# Shaping a nanobody against an archaeal PadR protein

The target is a protein from a Candidatus Bathyarchaeota archaeon that contains the N-terminal domain of a PadR transcription regulator.

Target sequence: MPRPKGSLGETKLKILAIICFNERCNEHSYGYNVWLKLKEKFHCYMNDGGLRNVYHHLESLYRLGLIMKNGNVKVNGAPPRMTYVLTESGKALKDKYEKYLKLLM

The binder is a 116-residue nanobody that starts as: EVKLVESGGGLVQPGGSLRLSCAASGSNFSIYLMGWYRQTPGKQRDLVADISINGSTLYGDSVKGRFTISRDNTKNTVYLQMNSLKPEDTAVYYCYGKRGSSEQYWGQGTQVTVSS

Predicted complex (target, then binder):
Amino acid sequence: MPRPKGSLGETKLKILAIICFNERCNEHSYGYNVWLKLKEKFHCYMNDGGLRNVYHHLESLYRLGLIMKNGNVKVNGAPPRMTYVLTESGKALKDKYEKYLKLLM
Amino acid sequence: EVKLVESGGGLVQPGGSLRLSCAASGSNFSIYLMGWYRQTPGKQRDLVADISINGSTLYGDSVKGRFTISRDNTKNTVYLQMNSLKPEDTAVYYCYGKRGSSEQYWGQGTQVTVSS
């Protein structure tokens, strides 16, 4: 069922809140740690396929102009991880995801 | 190591004001999210307010419009201006600082009591 015009799905709002939380705490956001936060704090995507769903949401948010790619970080013994930050458009939606941001605090 | 020391707590009548201060030592204050939590006996700590490294603020619903958080990085201090105090604001107020997922510091707490 499509979302109302001008609104985002609940999972996308939670992801925006996680990226906002990480920026407020001076920490990088990348697919894996966004997925861990969704699981631990919001009980989303608990199965093995959940990380793939998170990457789909991140790509969608990127295409919507709500997040942007902010380079890679090196992870020992693993491929570099693409990081994400909020755009000004993403920050402007704070009223929509603030309730989730408070739950992360 | 980072140390946080709160001050400014006390007894105040309803409708009154208090200003809490939290002085940080031992690290570069400017890289931390800083904030205040409060706790009443038997309850979990509740977010009162926080302020990020770029000055963005977040307030608990019950204090929005009455409390104001600010920071002075040159003095390594975060402030909480508390106006229009109510009896339900009575709690121990804790300063905290946070950086990343693993670095978190708490003060010892200061008592605020709002009572006739």

The site combines two largely helical stretches of the target, one around Arg24 and Cys25 and the other from Lys94 to Met105. Numbering runs sequentially along each chain, without an antibody scheme. Every structure and outcome here is a computed prediction, not a laboratory measurement.

Mutations are always in the binder. Each mutant is built on, and compared with, the best design so far, called the working design.

## The three CDR loops around target Arg24 and Cys25

Arg99, in the binder's CDR3 loop, only grazes target Cys25 and Asn26. Is valine in place of Arg99 likely to hurt the interaction? Yes, it is predicted to hurt, so arginine stays. The mutant has no reliable placement on the target, and the faint original contacts do not explain why.

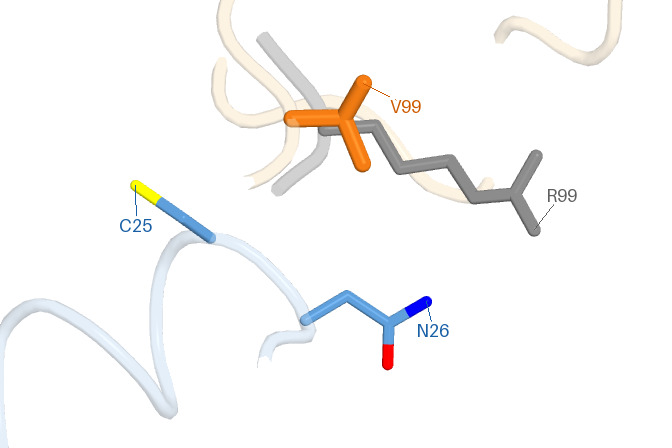
Valine in place of Arg99 near target Cys25 and Asn26, with the old side chain gray, the new one orange and target residues blue. In every panel, a dashed line is a polar contact in that particular model; the text counts only contacts that most of the models share.

In CDR2, Asp50 forms a salt bridge with target Arg24 and rests against target Met105. Would tyrosine in place of Asp50 be worth keeping? No, predicted binding declines sharply. No convincing complex emerges, plausibly because tyrosine removes the charge that pairs with the arginine and adds bulk.

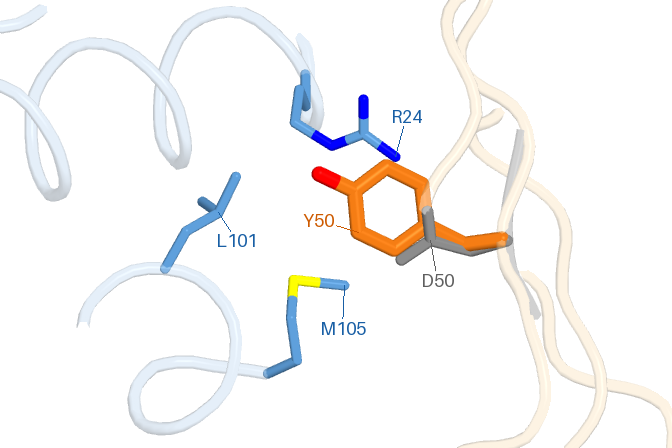
Tyrosine in place of Asp50, overlaid on the earlier pose, with target Arg24, Leu101 and Met105.

Binder Ser56 hydrogen-bonds to target Arg24, Gly100 shares a backbone hydrogen bond with target Cys25, and Ser101 brushes target Glu27. Do aspartate in place of Ser56, serine in place of Gly100 and threonine in place of Ser101 give the target a stronger partner? No, a weaker one is predicted. Its position is uncertain, and no single mutation can be blamed.

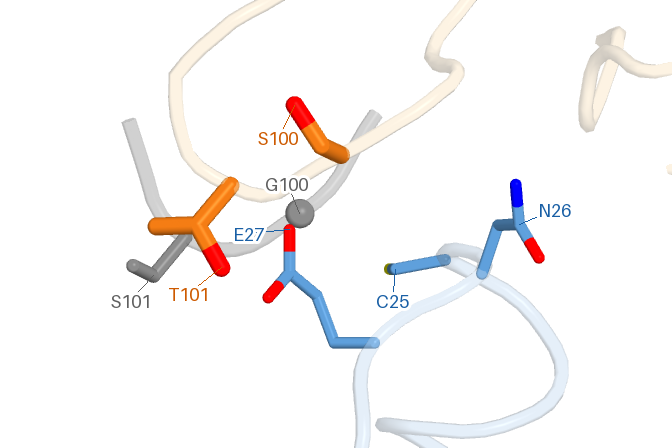
Threonine in place of Ser101 and serine in place of Gly100, with target Cys25, Asn26 and Glu27.

Does the nanobody bind better with just aspartate in place of Ser56 and serine in place of Gly100, the partners of target Arg24 and Cys25? No, it is predicted to bind worse, again without a settled placement. The decline therefore does not require threonine, though these two mutations remain unseparated.

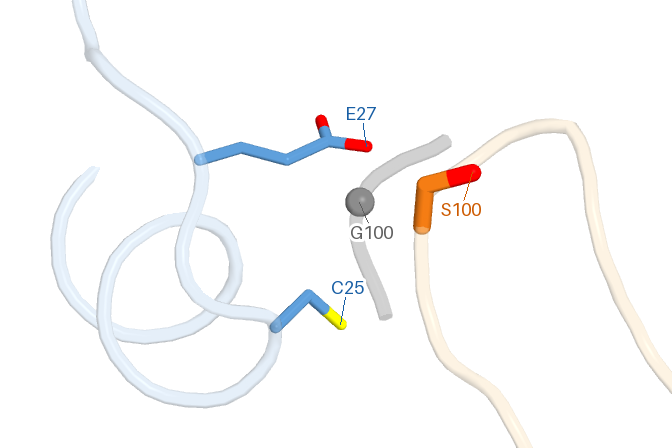
Serine in place of Gly100, with target Cys25 and Glu27.

In CDR1, Ile31 skims target Asn26, while Leu33 lies against target Cys25 and Met105. Are valine in place of Ile31 and phenylalanine in place of Leu33 likely to hurt? Yes, predicted binding suffers badly. The ring may be too large for position 33, but with two mutations and no trustworthy structure, that is a guess.

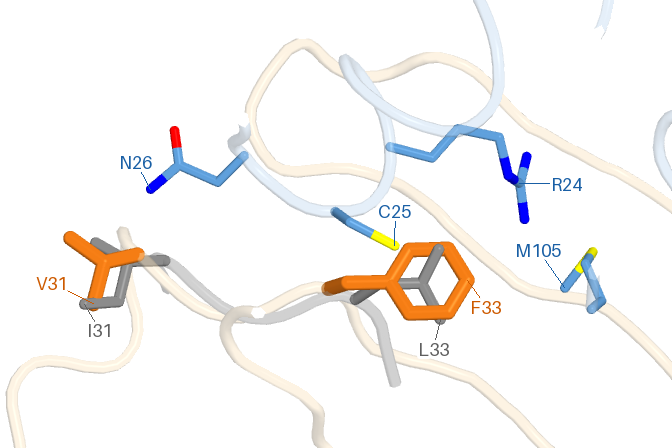
Phenylalanine in place of Leu33 and valine in place of Ile31, with target Arg24, Cys25, Asn26 and Met105.

Binder Ser52 sits against target Arg24. Would phenylalanine in place of Ser52 be worth adopting? No, modelled binding falls steeply, and the starting sequence remains the working design. The mutant finds no clear fit, suggesting too little room for a ring beside the arginine.

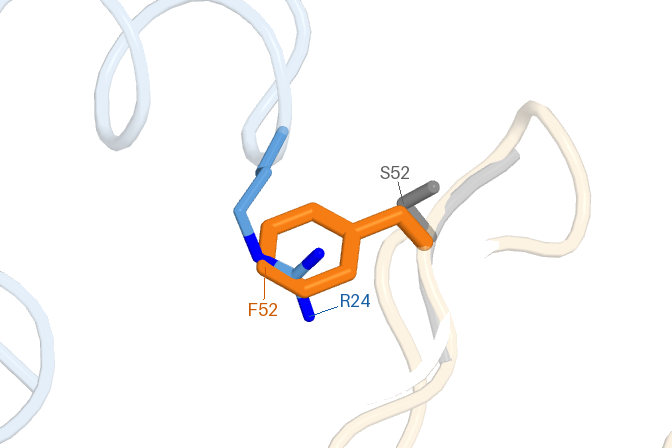
Phenylalanine in place of Ser52, overlaid on the earlier pose, with target Arg24.

Binder Leu33 meets target Cys25 and Met105, whereas Ser101 hardly reaches target Glu27. Do proline in place of Leu33 and threonine in place of Ser101 make a stronger partner? Yes, a stronger one is predicted, and it becomes the working design.

Pro33 keeps the contact with target Cys25, while Thr101 nestles against target Phe21, Asn22, Cys25 and Glu27. Elsewhere, target Lys102 gains a contact with binder Leu47 and is no longer close to the like charge of binder Lys64. Threonine's extra methyl group may fill space that serine leaves empty, although neither mutation is tested alone.

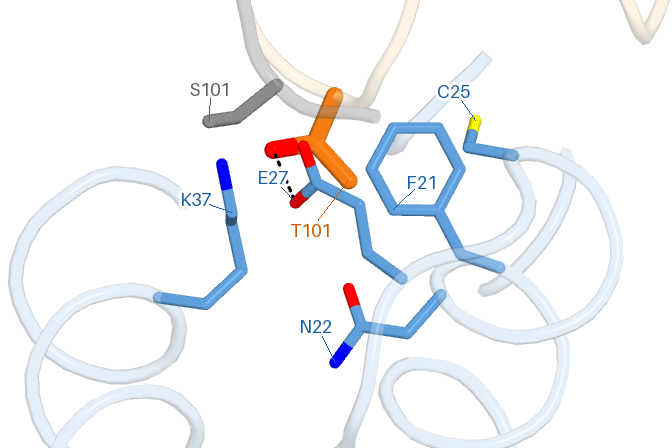
Threonine in place of Ser101, with target Phe21, Asn22, Cys25, Glu27 and Lys37.

## The edge from target Phe21 to Glu27

Binder Tyr32 leans on target Asn26 and hydrogen-bonds to it. Does the nanobody bind better with glycine in place of Tyr32? Yes, the prediction is better, and glycine is carried forward. Gly32 merely grazes target Arg24, and binder Asp50 loses its contact with target Met105, so the contacts do not explain the gain.

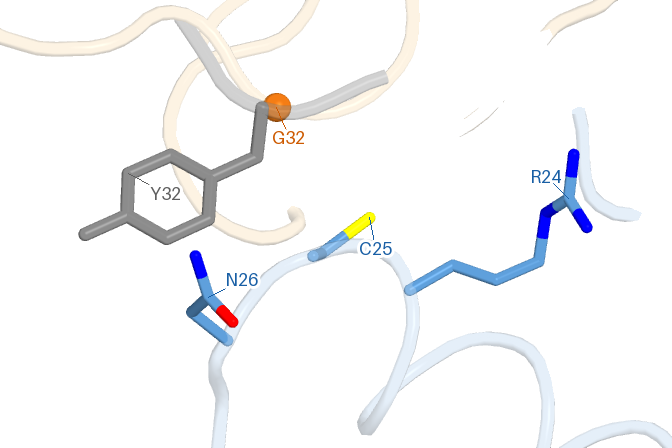
Glycine in place of Tyr32, with target Arg24, Cys25 and Asn26.

Binder Thr101 touches target Phe21, Asn22, Cys25 and Glu27. Is valine in place of Thr101 likely to hurt? Yes, the computed interaction weakens, so threonine stays. Valine has nearly the same shape and reaches the same residues, which suggests that threonine's hydroxyl matters on this partly polar patch.

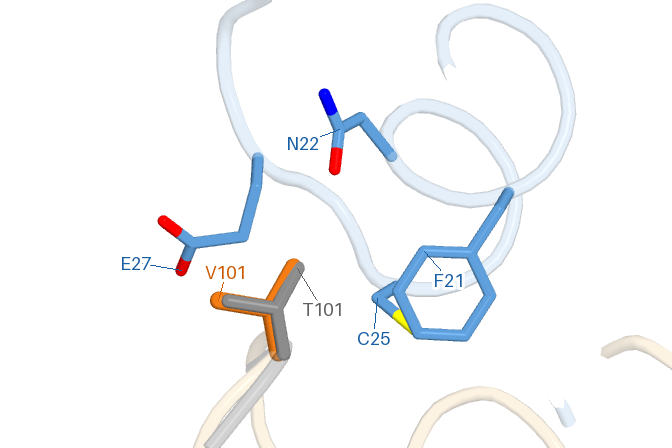
Valine in place of Thr101, with target Phe21, Asn22, Cys25 and Glu27.

## Across the CDR2 strand and the neighboring loops

Binder Asp50 pairs with target Arg24, and the backbone of Tyr59 hydrogen-bonds to target Lys102. Would tryptophan in place of both Asp50 and Tyr59 be worth keeping? No, predicted binding declines greatly.

Trp59 preserves the backbone bond. Trp50 lies against target Arg24 and Met105, but the salt bridge disappears, as do binder Ser56's hydrogen bonds to that arginine. The loss of this polar network is the likeliest cause.

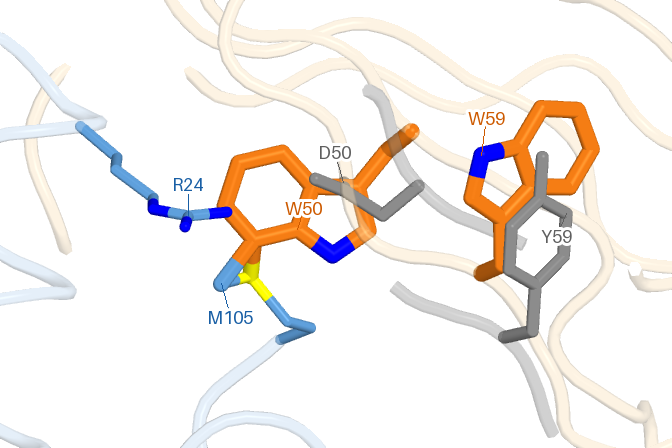
Tryptophan in place of Asp50 and Tyr59, with target Arg24 and Met105.

In the working design, Pro33 now fits against target Arg24, Cys25 and Met105, and Gly100 lightly touches target Cys25 and Glu27. Do tryptophan in place of Pro33 and phenylalanine in place of Gly100 give a stronger partner? No, a far weaker one is expected. It cannot be placed with confidence, perhaps because the large rings hold the loops away from the target.

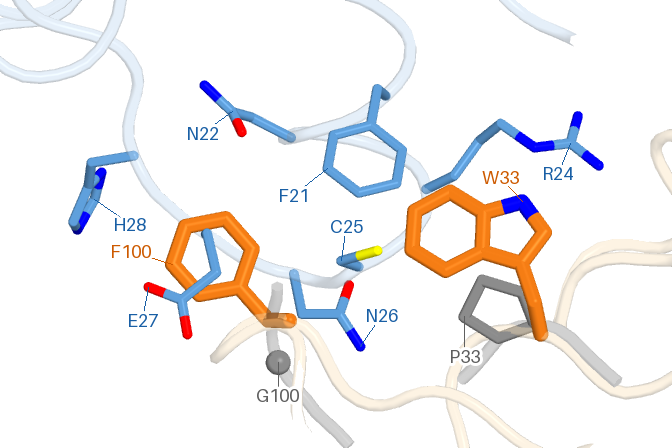
Tryptophan in place of Pro33 and phenylalanine in place of Gly100, overlaid on the earlier pose, with target residues including Arg24, Cys25 and Glu27.

Binder Asp50 bridges to target Arg24, Tyr96 brushes target Met105, and Thr101 covers the patch around target Phe21. Is binding better with proline in place of Asp50, phenylalanine in place of Tyr96 and methionine in place of Thr101? No, it is predicted to be much worse, with no dependable arrangement. Losing either the salt bridge or threonine's hydroxyl could contribute, and proline may distort the strand.

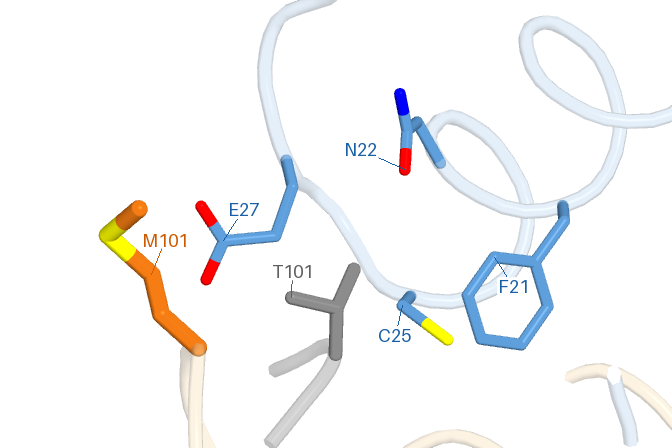
Methionine in place of Thr101, overlaid on the earlier pose, with target Phe21, Asn22, Cys25 and Glu27.

Is asparagine in place of Thr101, against target Phe21, Asn22, Cys25 and Glu27, likely to hurt? Yes, predicted binding drops, even though Asn101 hydrogen-bonds to target Asn22 and still touches the others. Together with the valine mutant, this suggests that the patch prefers a hydroxyl and a compact branched shape in one side chain.

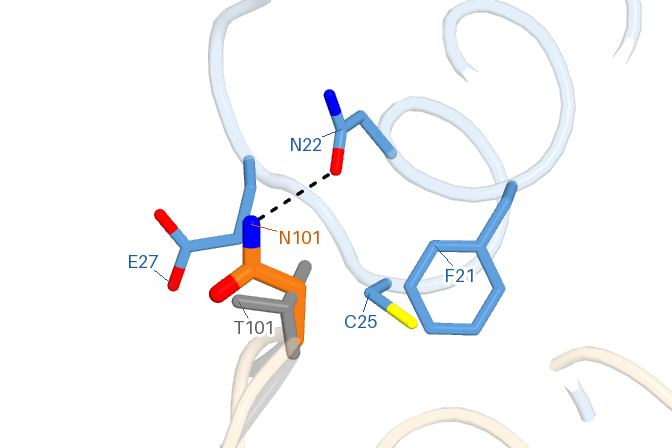
Asparagine in place of Thr101, with target Phe21, Asn22, Cys25 and Glu27.

Binder Gly100 just reaches target Cys25 and Glu27, while Gln104 has no lasting contact with the target. Would serine in place of both Gly100 and Gln104 be worth keeping? Yes, modelled binding improves, and both join the working design.

Neither serine adds much contact itself. However, binder Thr101 now hydrogen-bonds to target Glu27 through both backbone and side chain, and binder Lys98 settles against target Cys25. A subtle shift in CDR3 may be responsible, and either mutation could cause it.

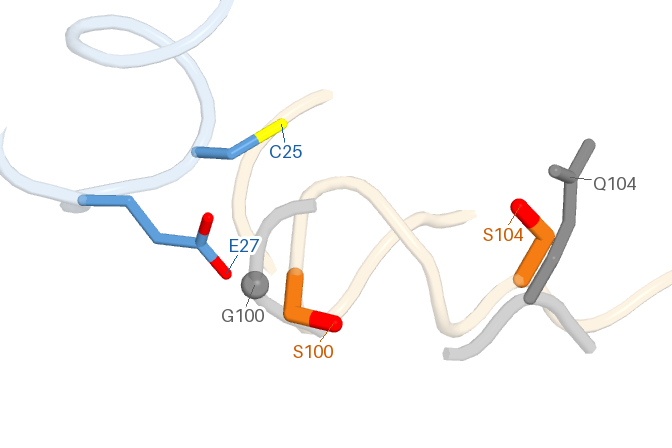
Serine in place of Gly100 and Gln104, with target Cys25 and Glu27.

## Around target Arg24, Lys94 and Met105

Binder Asp50 still pairs with target Arg24, and Tyr96 skims target Met105. Do threonine in place of Asp50 and phenylalanine in place of Tyr96 make a stronger partner? No, the prediction is a weaker one. Thr50 touches target Met105 but makes no salt bridge, Phe96 has no steady contact, and binder Leu58 loses target Arg24 and Met105. Since threonine is small, the missing charge seems a likelier cause than crowding.

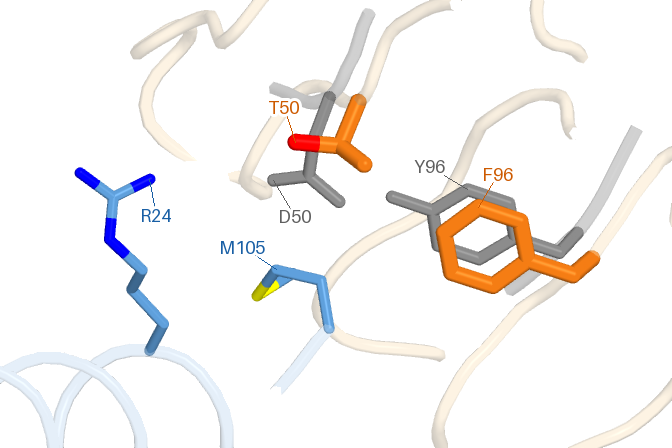
Threonine in place of Asp50 and phenylalanine in place of Tyr96, with target Arg24 and Met105.

Binder Ser30 makes no regular contact, Gly32 grazes target Arg24, and Ser56 hydrogen-bonds to target Arg24 and Lys94. Does the nanobody bind better with arginine in place of Ser30, tyrosine in place of Gly32 and aspartate in place of Ser56? Yes, better binding is predicted, and all three are kept.

Asp56 forms salt bridges with target Arg24 and Lys94. The restored Tyr32 rests on target Cys25 and Asn26, hydrogen-bonding to the latter, while Arg30 finds no steady partner. An acid between two positive charges makes chemical sense, but cannot take sole credit. Asp56 also appears in earlier rejected mutants, and removing Tyr32 helps an earlier design, so context seems to matter.

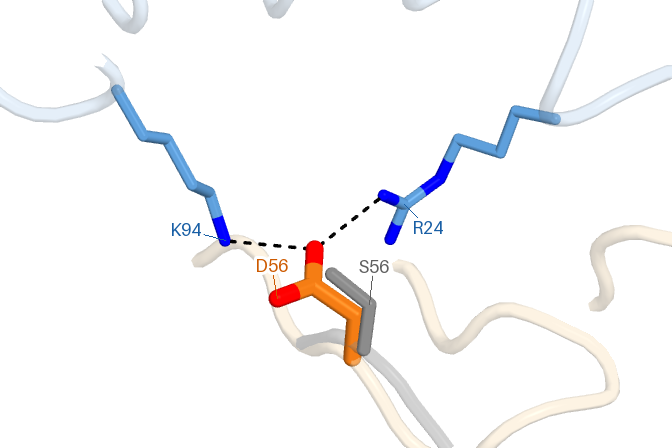
Aspartate in place of Ser56, with target Arg24 and Lys94.

Alongside binder Asp56 and its salt bridges, Leu58 lies against target Arg24, Glu98, Leu101 and Met105, and Tyr96 brushes that methionine. Are alanine in place of Asp56 and glutamine in place of both Leu58 and Tyr96 likely to hurt? Yes, predicted binding suffers severely, and no clear complex forms. Removing a charge and a hydrophobic contact together probably undermines CDR2's hold.

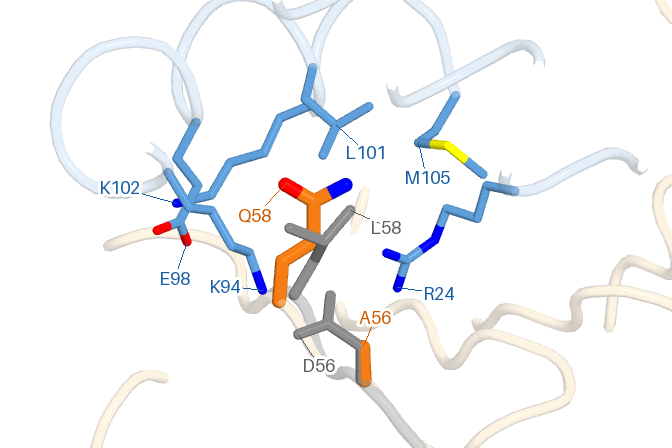
Glutamine in place of Leu58 and alanine in place of Asp56, overlaid on the earlier pose, with target Arg24, Lys94, Glu98, Leu101, Lys102 and Met105.

Binder Ile51 scarcely meets target Arg24, while Asp56 pairs with target Arg24 and Lys94. Would leucine in place of Ile51 and serine in place of Asp56 be worth adopting? No, computed binding falls a long way. Ser56 hydrogen-bonds to the arginine but cannot form salt bridges, and binder Tyr32 loses target Cys25 and Asn26. This supports a role for the charge, though Leu51 may share the blame.

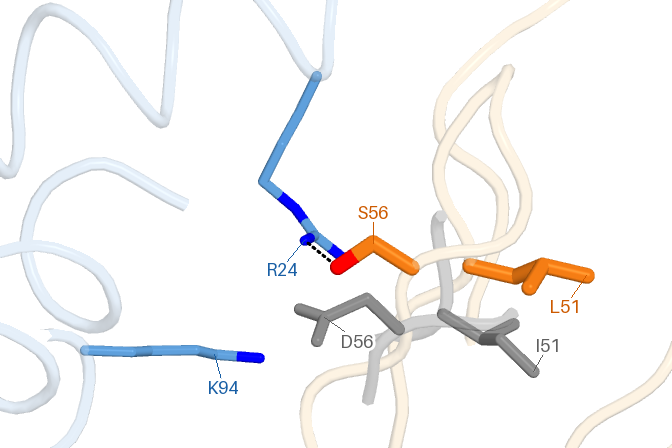
Serine in place of Asp56 and leucine in place of Ile51, with target Arg24 and Lys94.

Binder Asp50 bridges to target Arg24 and again touches target Met105. With Asp56 now present, does tyrosine in place of Asp50 give a stronger partner? No, a much weaker one is predicted, with no reliable placement. The second acid apparently cannot make up for this mutation.

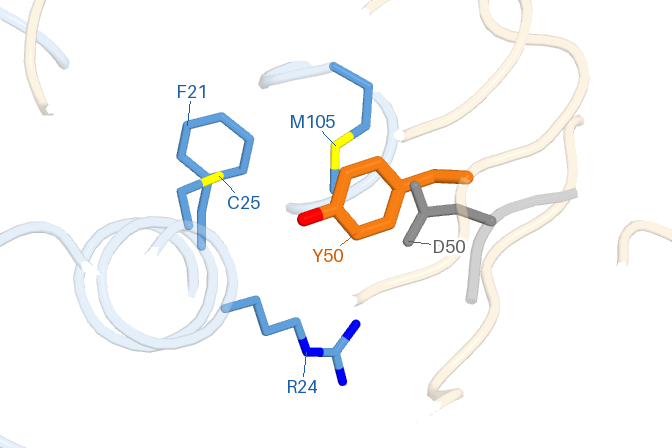
Tyrosine in place of Asp50, with target Phe21, Arg24, Cys25 and Met105.

## The whole interface

The best design carries Arg30, Pro33, Asp56, Ser100, Thr101 and Ser104. It is predicted to bind far better than the start, and its interface is modelled with confidence.

Final sequence: EVKLVESGGGLVQPGGSLRLSCAASGSNFRIYPMGWYRQTPGKQRDLVADISINGDTLYGDSVKGRFTISRDNTKNTVYLQMNSLKPEDTAVYYCYGKRSTSESYWGQGTQVTVSS

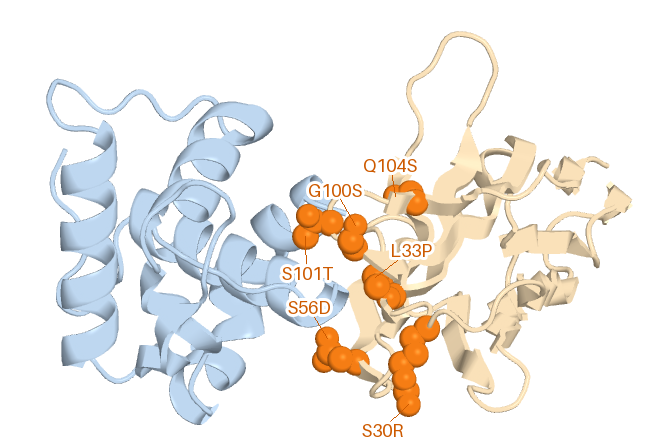
The final complex, with the target pale blue, the binder pale orange and side chains that differ from the start as orange spheres.

The predictions favor a binder that surrounds target Arg24, with aspartate at position 50, a small residue such as serine at 52, and another aspartate at 56 that also reaches target Lys94. Binder Leu58 supplies a hydrophobic surface for target Leu101 and Met105, supported by framework Tyr37 at target Met105 and Asp61 at target Lys102.

Around target Cys25, they favor threonine at binder position 101 over valine or asparagine, and accommodate a compact proline at 33 and serine at 100. The value of Tyr32 appears to depend on its surroundings. The changes to avoid, by these predictions, are removing either acid from the finished interface and putting large aromatic side chains at binder positions 50 and 52, and probably at 33 and 100 as well.